# A minibinder against ribosome-binding factor A

The surface covered by this binder combines exposed β-strand with neighboring helices and loops, setting hydrophobic side chains beside charged groups and accessible backbone. It belongs to ribosome-binding factor A from a Saprospiraceae bacterium.

Target sequence: MESIRQKQVAELIRRQFSMVLTAEGQYIYGNEGLVTVTDVKMSPDLGLAKIYLSVFNFLNKQEIILLMEGSSSKLKQALYSKIGKQLRIMPDLRYYLDDSLDEAQKMDQLFKKLHDEKQFGEE

Starting binder: QPPDLEARFAKDKNGRNVVIAKVNGKRIELSLQEMQALMSDAFGAARNAEGPDKTKSFRKQLIELLERAIAEREARQQQ

Co-folded model of the target and the binder:
């Protein structure tokens, strides 16, 4: 059961890390697709933030996770610059795909892959 | 009622990736950064739903945000 403080910090991180990715994400994983924060979960001691990501229009979604991990020190520093005064400690960040079968299928139906560029009204 | 949202990736005149969305018969072209920001807001607005209902809530929130973005562009052109 998550505490109220875990939920509050998780939502703060979800909002602010989303802004970090909007500003800086292209320098990590390029500009071919979208990487969106779908959820954040805090450990009970607030020392770890599990960041769940939806990844679209990339051939290898797990490669995106590896790129995020490789840049995690830079991403943590950017997040700290936005929220460091609001936290007693700055948590470690870990990244996971939000790729449950139902979620992935529904999101893929929302977005069509770029190599089928003529899908609107084309059939 | 079925959702009236379609979206796809496309290239702009400079070869940059963009998203083309159609909402209720209206079209909007968004940079990847703009689309990512709207999707982030839609996930935030849907955060209290769980499981399959979260995806349904996300789609509803994204439609509303896209409609608002379209309206804001139309209003800005009418200064």

The 79-residue binder presented a small β-sheet and two helices. Each candidate was made from, and compared with, the incumbent, the best design up to that point. However believable they seem, all structures and binding effects here were computed, not measured.

## 1. E6L

Binder Glu6, on the first strand, lay against target Phe120. E6L left the score essentially unchanged and was not kept. Leucine retained that contact and reached target Leu114, but the extra hydrophobic contact brought no evident benefit.

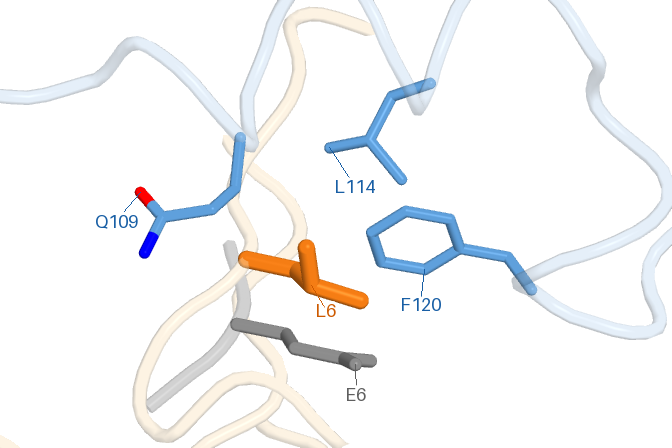
E6L near target Gln109, Leu114 and Phe120, with the old side chain gray, the new one orange and target residues blue. The close-ups each come from a single predicted structure, whose polar contacts are dashed; only those that persist from model to model count as bonds in the text.

## 2. R59K

R59K replaced a second-helix arginine that only grazed target Leu110. The calculation had no real preference, so the incumbent stayed. Lysine made no persistent contact, suggesting little was at stake here.

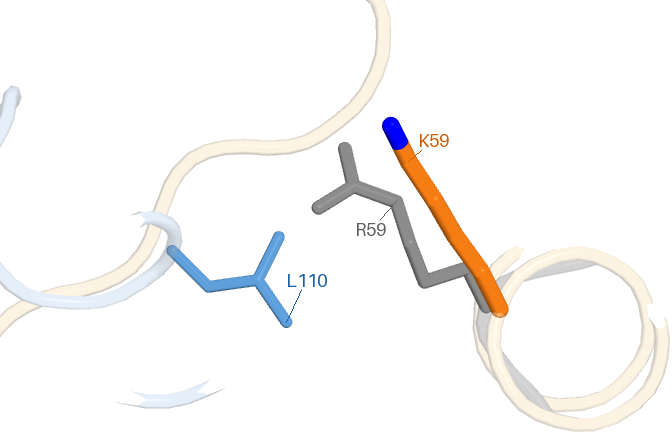
R59K beside target Leu110.

## 3. A7V, F9A, K11Q

These mutations all fell on the first strand. Ala7 had touched target Phe111, Phe9 had nestled among target Leu34, Asn57, Phe111 and Leu114, and Lys11 had brushed target Glu32. The candidate was inferior by the score and was dropped. The binder shifted, bringing Val7 and Ala9 against target Phe56 and losing strand contacts with target Leu110 and Phe120. Removing the ring may have unseated the strand, though no mutation was isolated.

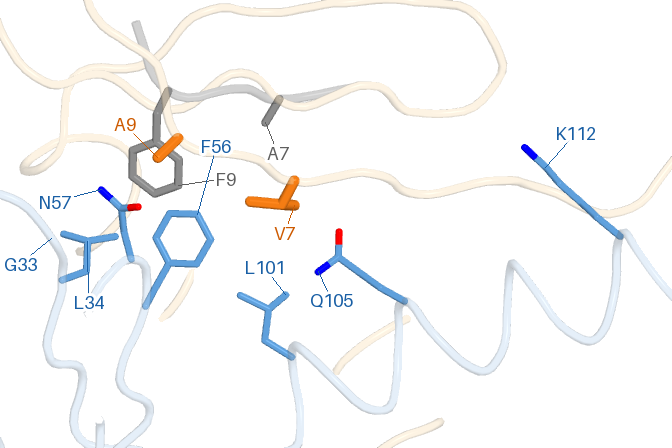
F9A and A7V with target Leu34, Phe56, Asn57 and Gln105.

## 4. L5F, Q36V, A37D

Binder Leu5 rested on target Leu110. In the first helix, Gln36 lightly touched target Ser18, Leu21, Thr22 and Leu34 through Thr36, while Ala37 skimmed Thr22. Together, L5F, Q36V and A37D were strongly disfavored by the calculation. No reliable binding arrangement emerged, and the blame could not be apportioned.

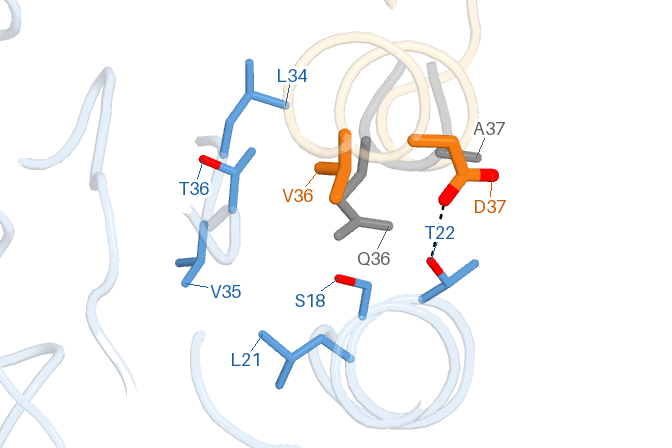
Q36V and A37D near target Ser18, Thr22 and Val35.

## 5. Q36K

Q36K changed only that glutamine, lying loosely between the target's helix and strand. The candidate was predicted to bind far more weakly. Its placement was uncertain, but a positive charge may be hard to accommodate in this partly hydrophobic spot.

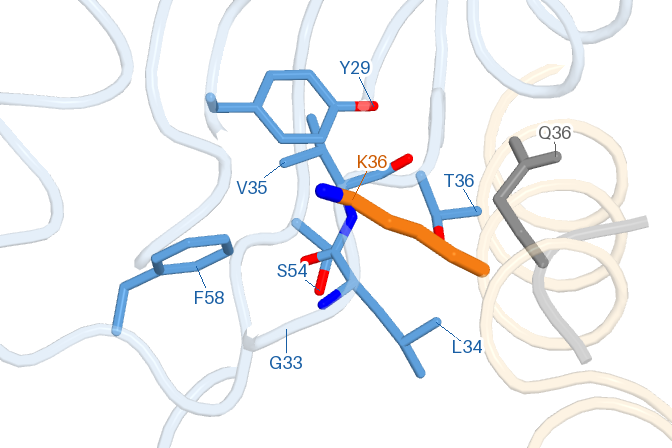
Q36K, laid onto the incumbent's pose, near target Leu34, Val35 and Thr36.

## 6. P2K, Q33D, F43L

Binder Pro2 had no lasting contact, Gln33 leaned on target Thr22, and Phe43 covered target Thr36 and Thr38. With P2K, Q33D and F43L, the design proved much inferior by the score. It could not be positioned with confidence. Losing the ring over the threonines was one possible cause among the three.

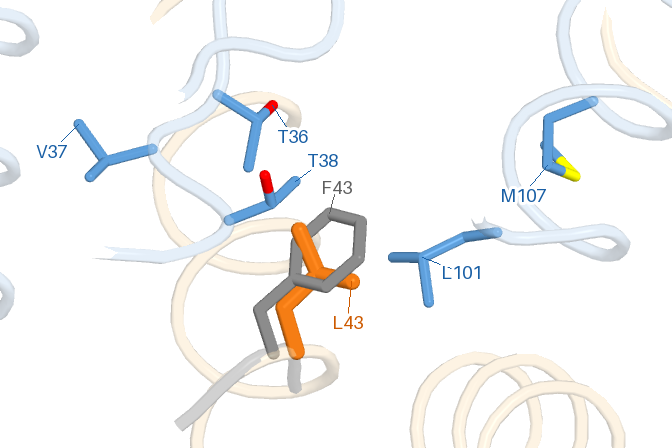
F43L with target Thr36, Thr38 and Met107.

## 7. N17E, L32F, R47W

Binder Asn17 hydrogen-bonded to target Glu32 and the Asn31 backbone, Leu32 lay along target Asn31, Gly33 and Leu34, and Arg47 paired with target Glu11. The calculation heavily disfavored combining N17E, L32F and R47W. No dependable pose remained. Charge repulsion, added bulk or the removed salt bridge could each have contributed.

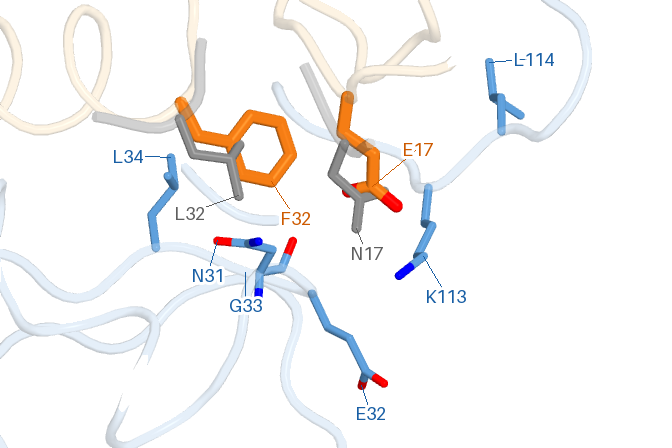
L32F and N17E beside target Asn31, Glu32, Gly33 and Leu34.

## 8. T55W

Thr55, in the binder's second helix, hydrogen-bonded to target Glu103 and touched Lys106. T55W was predicted to bind much more weakly. The model gave no trustworthy complex, perhaps because an indole was too bulky to stand in for a small hydroxyl-bearing residue.

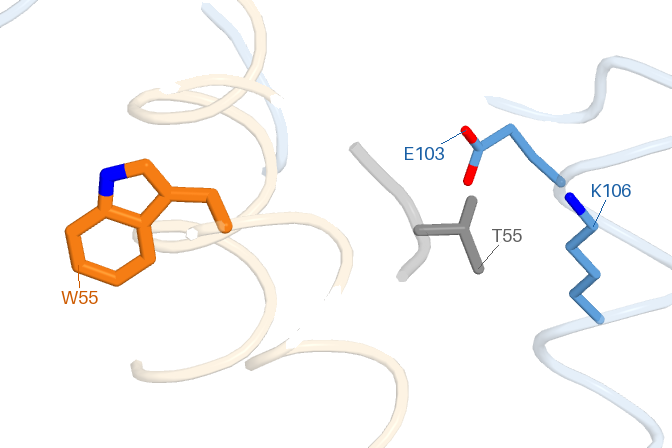
T55W, laid onto the incumbent's pose, beside target Glu103 and Lys106.

## 9. A7F, F9Y, F58N

This candidate altered Ala7 and Phe9, both against target Phe111, and Phe58, which sat on target Met107. It was far inferior by the score, so the starting design remained the incumbent. Without a credible pose, I could only suspect crowding along the strand or the loss of hydrophobic cover on Met107.

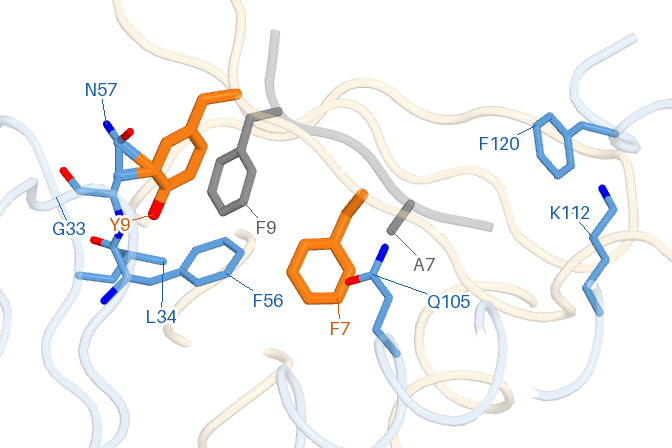
F9Y and A7F near target Leu34, Phe56, Asn57 and Phe120.

## 10. A37L, F43Y, I63S

Binder Ala37 scarcely reached target Thr22, Phe43 lay across target Thr36 and Thr38, and Ile63 made no consistent contact. The calculation favored A37L, F43Y and I63S together, and this became the incumbent. Tyr43 kept both threonines, added target Lys106 and hydrogen-bonded to Glu103. Leu37 brushed target Met19 and Thr22, while Ser63 stayed clear. A ring whose hydroxyl meets a carboxylate offers an attractive explanation, but tyrosine was never tested alone.

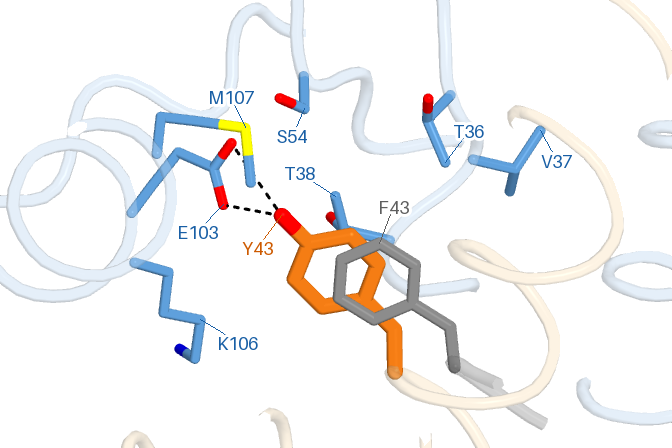
F43Y with target Thr36, Thr38, Glu103 and Lys106.

## 11. R59L

In the new incumbent, Arg59 lay against target Gln109 and hydrogen-bonded to its backbone. R59L scored about level and was set aside. Leucine preserved the contact without the bond, which was apparently dispensable.

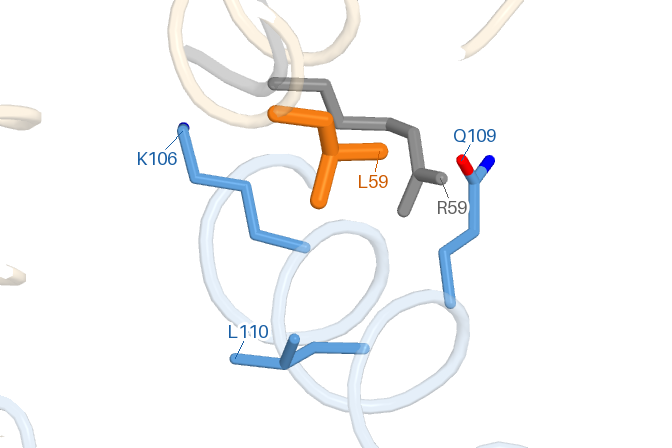
R59L near target Lys106, Gln109 and Leu110.

## 12. Q36R

Binder Gln36 now touched target Val35 and hydrogen-bonded to its backbone. Q36R was sharply disfavored by the calculation. Arginine actually reached more widely, bonding to target Thr22 and the Ser18 backbone, but binder Leu32 and Met35 lost hold of target Leu34. As with lysine, a long cation seemed ill suited to a place that a neutral amide could fill.

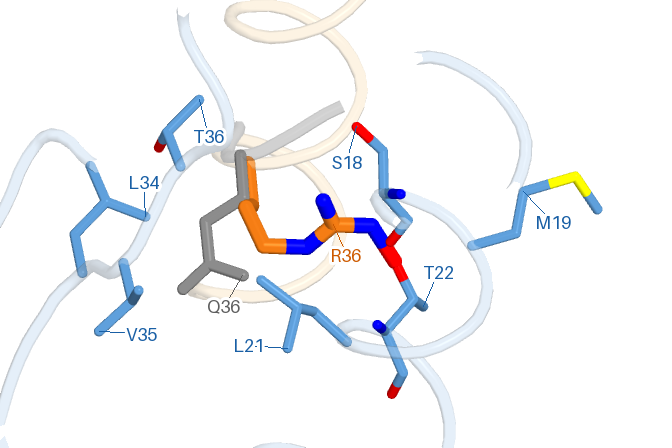
Q36R among target Ser18, Leu21, Thr22, Leu34 and Val35.

## 13. K54P

Lys54, in the binder's second helix, made only glancing contact with target Lys106. K54P was predicted to bind more tightly and was carried forward. Proline itself just grazed target Asp102 and Lys106, but binder Arg47 traded its salt bridge with target Glu11 for one with Asp39 and bonded to the Thr38 backbone. The gain may have been indirect, from a stiffer backbone or the removal of a positive charge near Lys106.

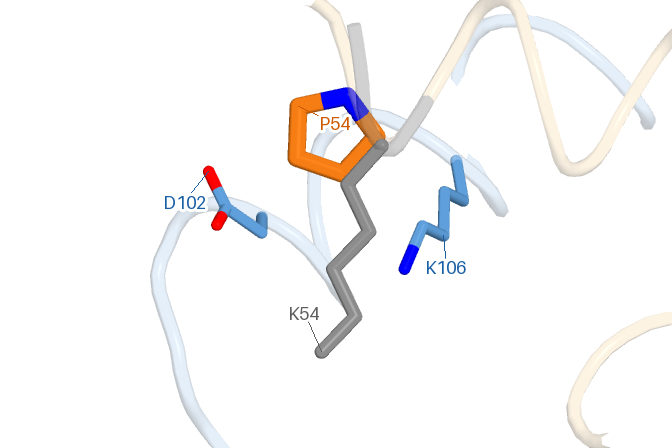
K54P beside target Asp102 and Lys106.

## 14. N17H

Asn17, on the binder's second strand, hydrogen-bonded to the backbone of target Asn31. The score hardly moved with N17H, and asparagine stayed. Histidine lay against target Glu32 instead, apparently an even exchange.

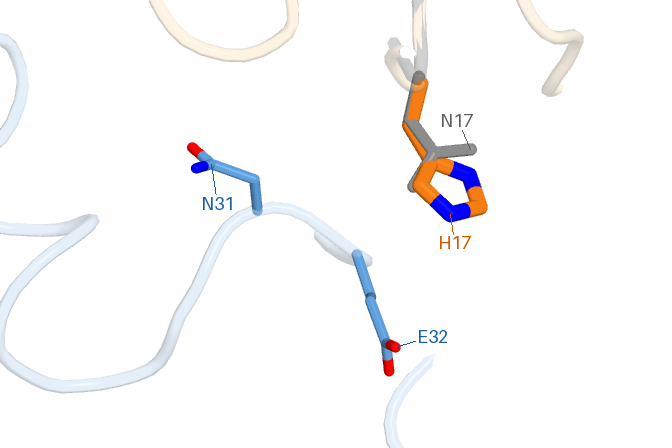
N17H with target Asn31 and Glu32.

## 15. L32M, Q36R, S40Y

Binder Leu32 covered target Asn31, Gly33 and Leu34, and Gln36 bonded to the Val35 backbone. Binder Ser40 hydrogen-bonded to target Arg14, Ser18 and the Val37 backbone. Combining L32M, Q36R and S40Y gave a markedly inferior score. Met32 kept leucine's partners, Arg36 turned toward target Thr22 and Asn31, and Tyr40 lay on target Arg15, Ser18 and Met19 without serine's bonds. Q36R had already been costly alone, leaving the others' share unclear.

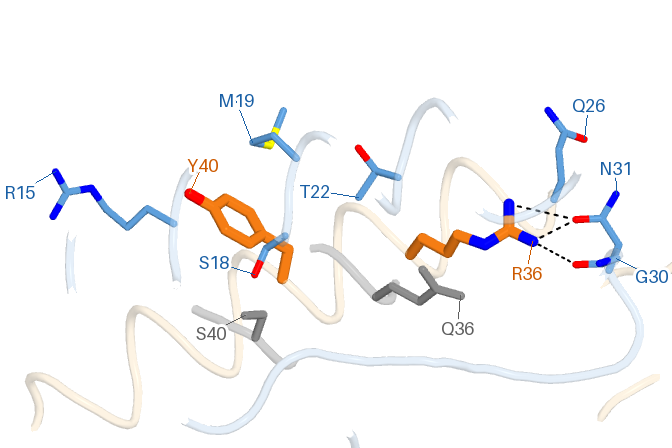
Q36R and S40Y near target Arg15, Ser18, Met19, Thr22 and Asn31.

## 16. F9L

Binder Phe9 was surrounded by target Leu34, Phe56, Asn57 and Phe111. F9L was neither favored nor disfavored appreciably, and was not adopted. Leucine held only Phe56 and Asn57, suggesting that a medium-sized hydrophobe sufficed.

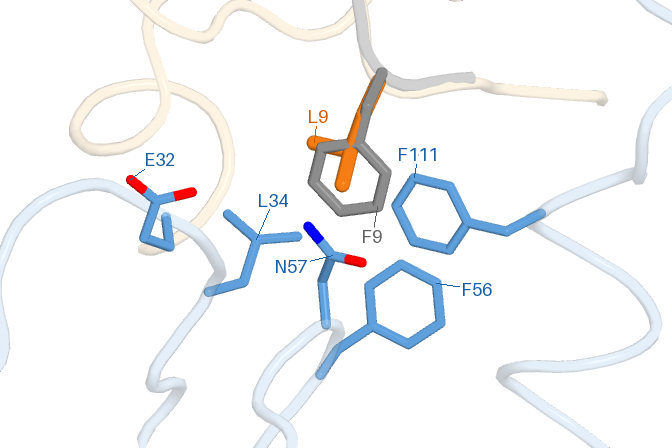
F9L with target Leu34, Phe56, Asn57 and Phe111.

## 17. S40N

S40N changed just the serine that linked target Arg14, Ser18 and the Val37 backbone. Predicted binding became far weaker. Asparagine sat against target Ser18 and bonded to Thr22 instead, while binder Gln36 lost its contact with target Val35. Like tyrosine, it was probably too large to reproduce serine's close network.

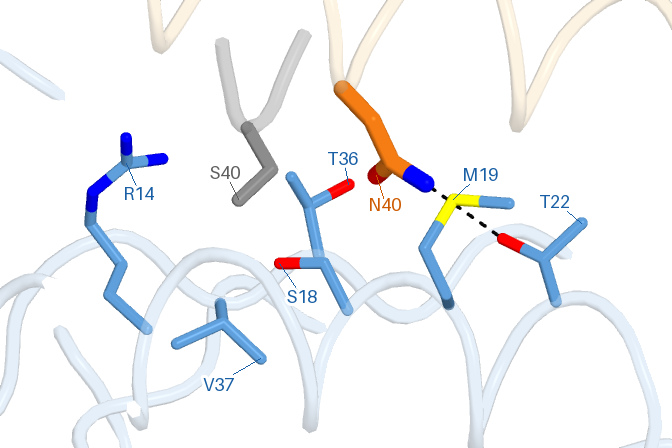
S40N among target Arg14, Ser18, Thr22 and Val37.

## 18. R8E

Binder Arg8 lay against target Phe120 and Glu122. R8E scored much like the incumbent, which was retained. Glutamate merely brushed target Phe111, and binder Glu6 lost its salt bridge with target Lys112, so these peripheral contacts seemed to matter little.

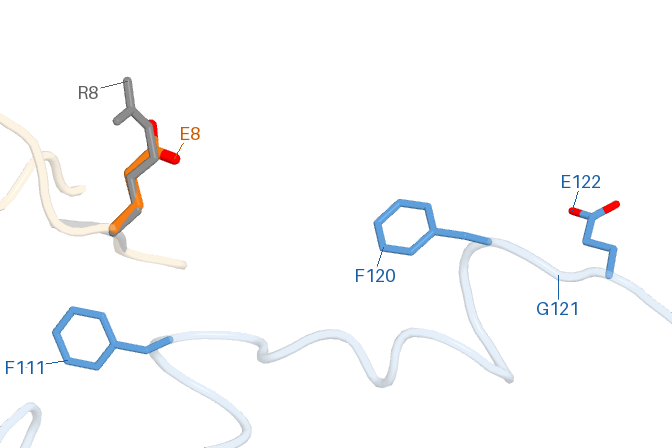
R8E near target Phe111, Phe120 and Glu122.

## The resulting design

The best design was candidate 13, carrying A37L, F43Y, K54P and I63S. It was far superior to the start by the score, with a confidently predicted interface.

Final binder: QPPDLEARFAKDKNGRNVVIAKVNGKRIELSLQEMQLLMSDAYGAARNAEGPDPTKSFRKQLSELLERAIAEREARQQQ

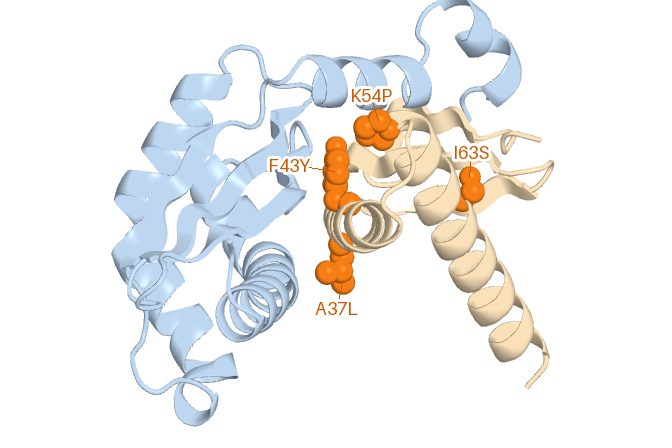
The final complex, with the target pale blue, the binder pale orange and side chains differing from the start as orange spheres.

## What this target wants

The predictions favor a first helix fitted closely to the target's strand, with neutral Gln36 bonding to target Val35 and small Ser40 linking target Arg14, Ser18 and Val37. They also favor Pro54 and, as a set, Leu37, Ser63 and Tyr43, whose ring covered target Thr36 and Thr38 while its hydroxyl could reach Glu103.

Around these, the model placed hydrophobic binder residues 5, 7, 9, 32, 35, 39 and 58 against target Leu34, Phe56, Met107, Leu110 and Phe111. Of these, only position 9 was tested alone, and leucine served as well as phenylalanine. Positions 6, 8, 17 and 59 tolerated their single substitutions without gain.

The calculations argue against lysine or arginine at binder position 36, larger side chains at 40, and tryptophan in place of the small, polar Thr55. Extra contacts alone did not ensure tighter predicted binding.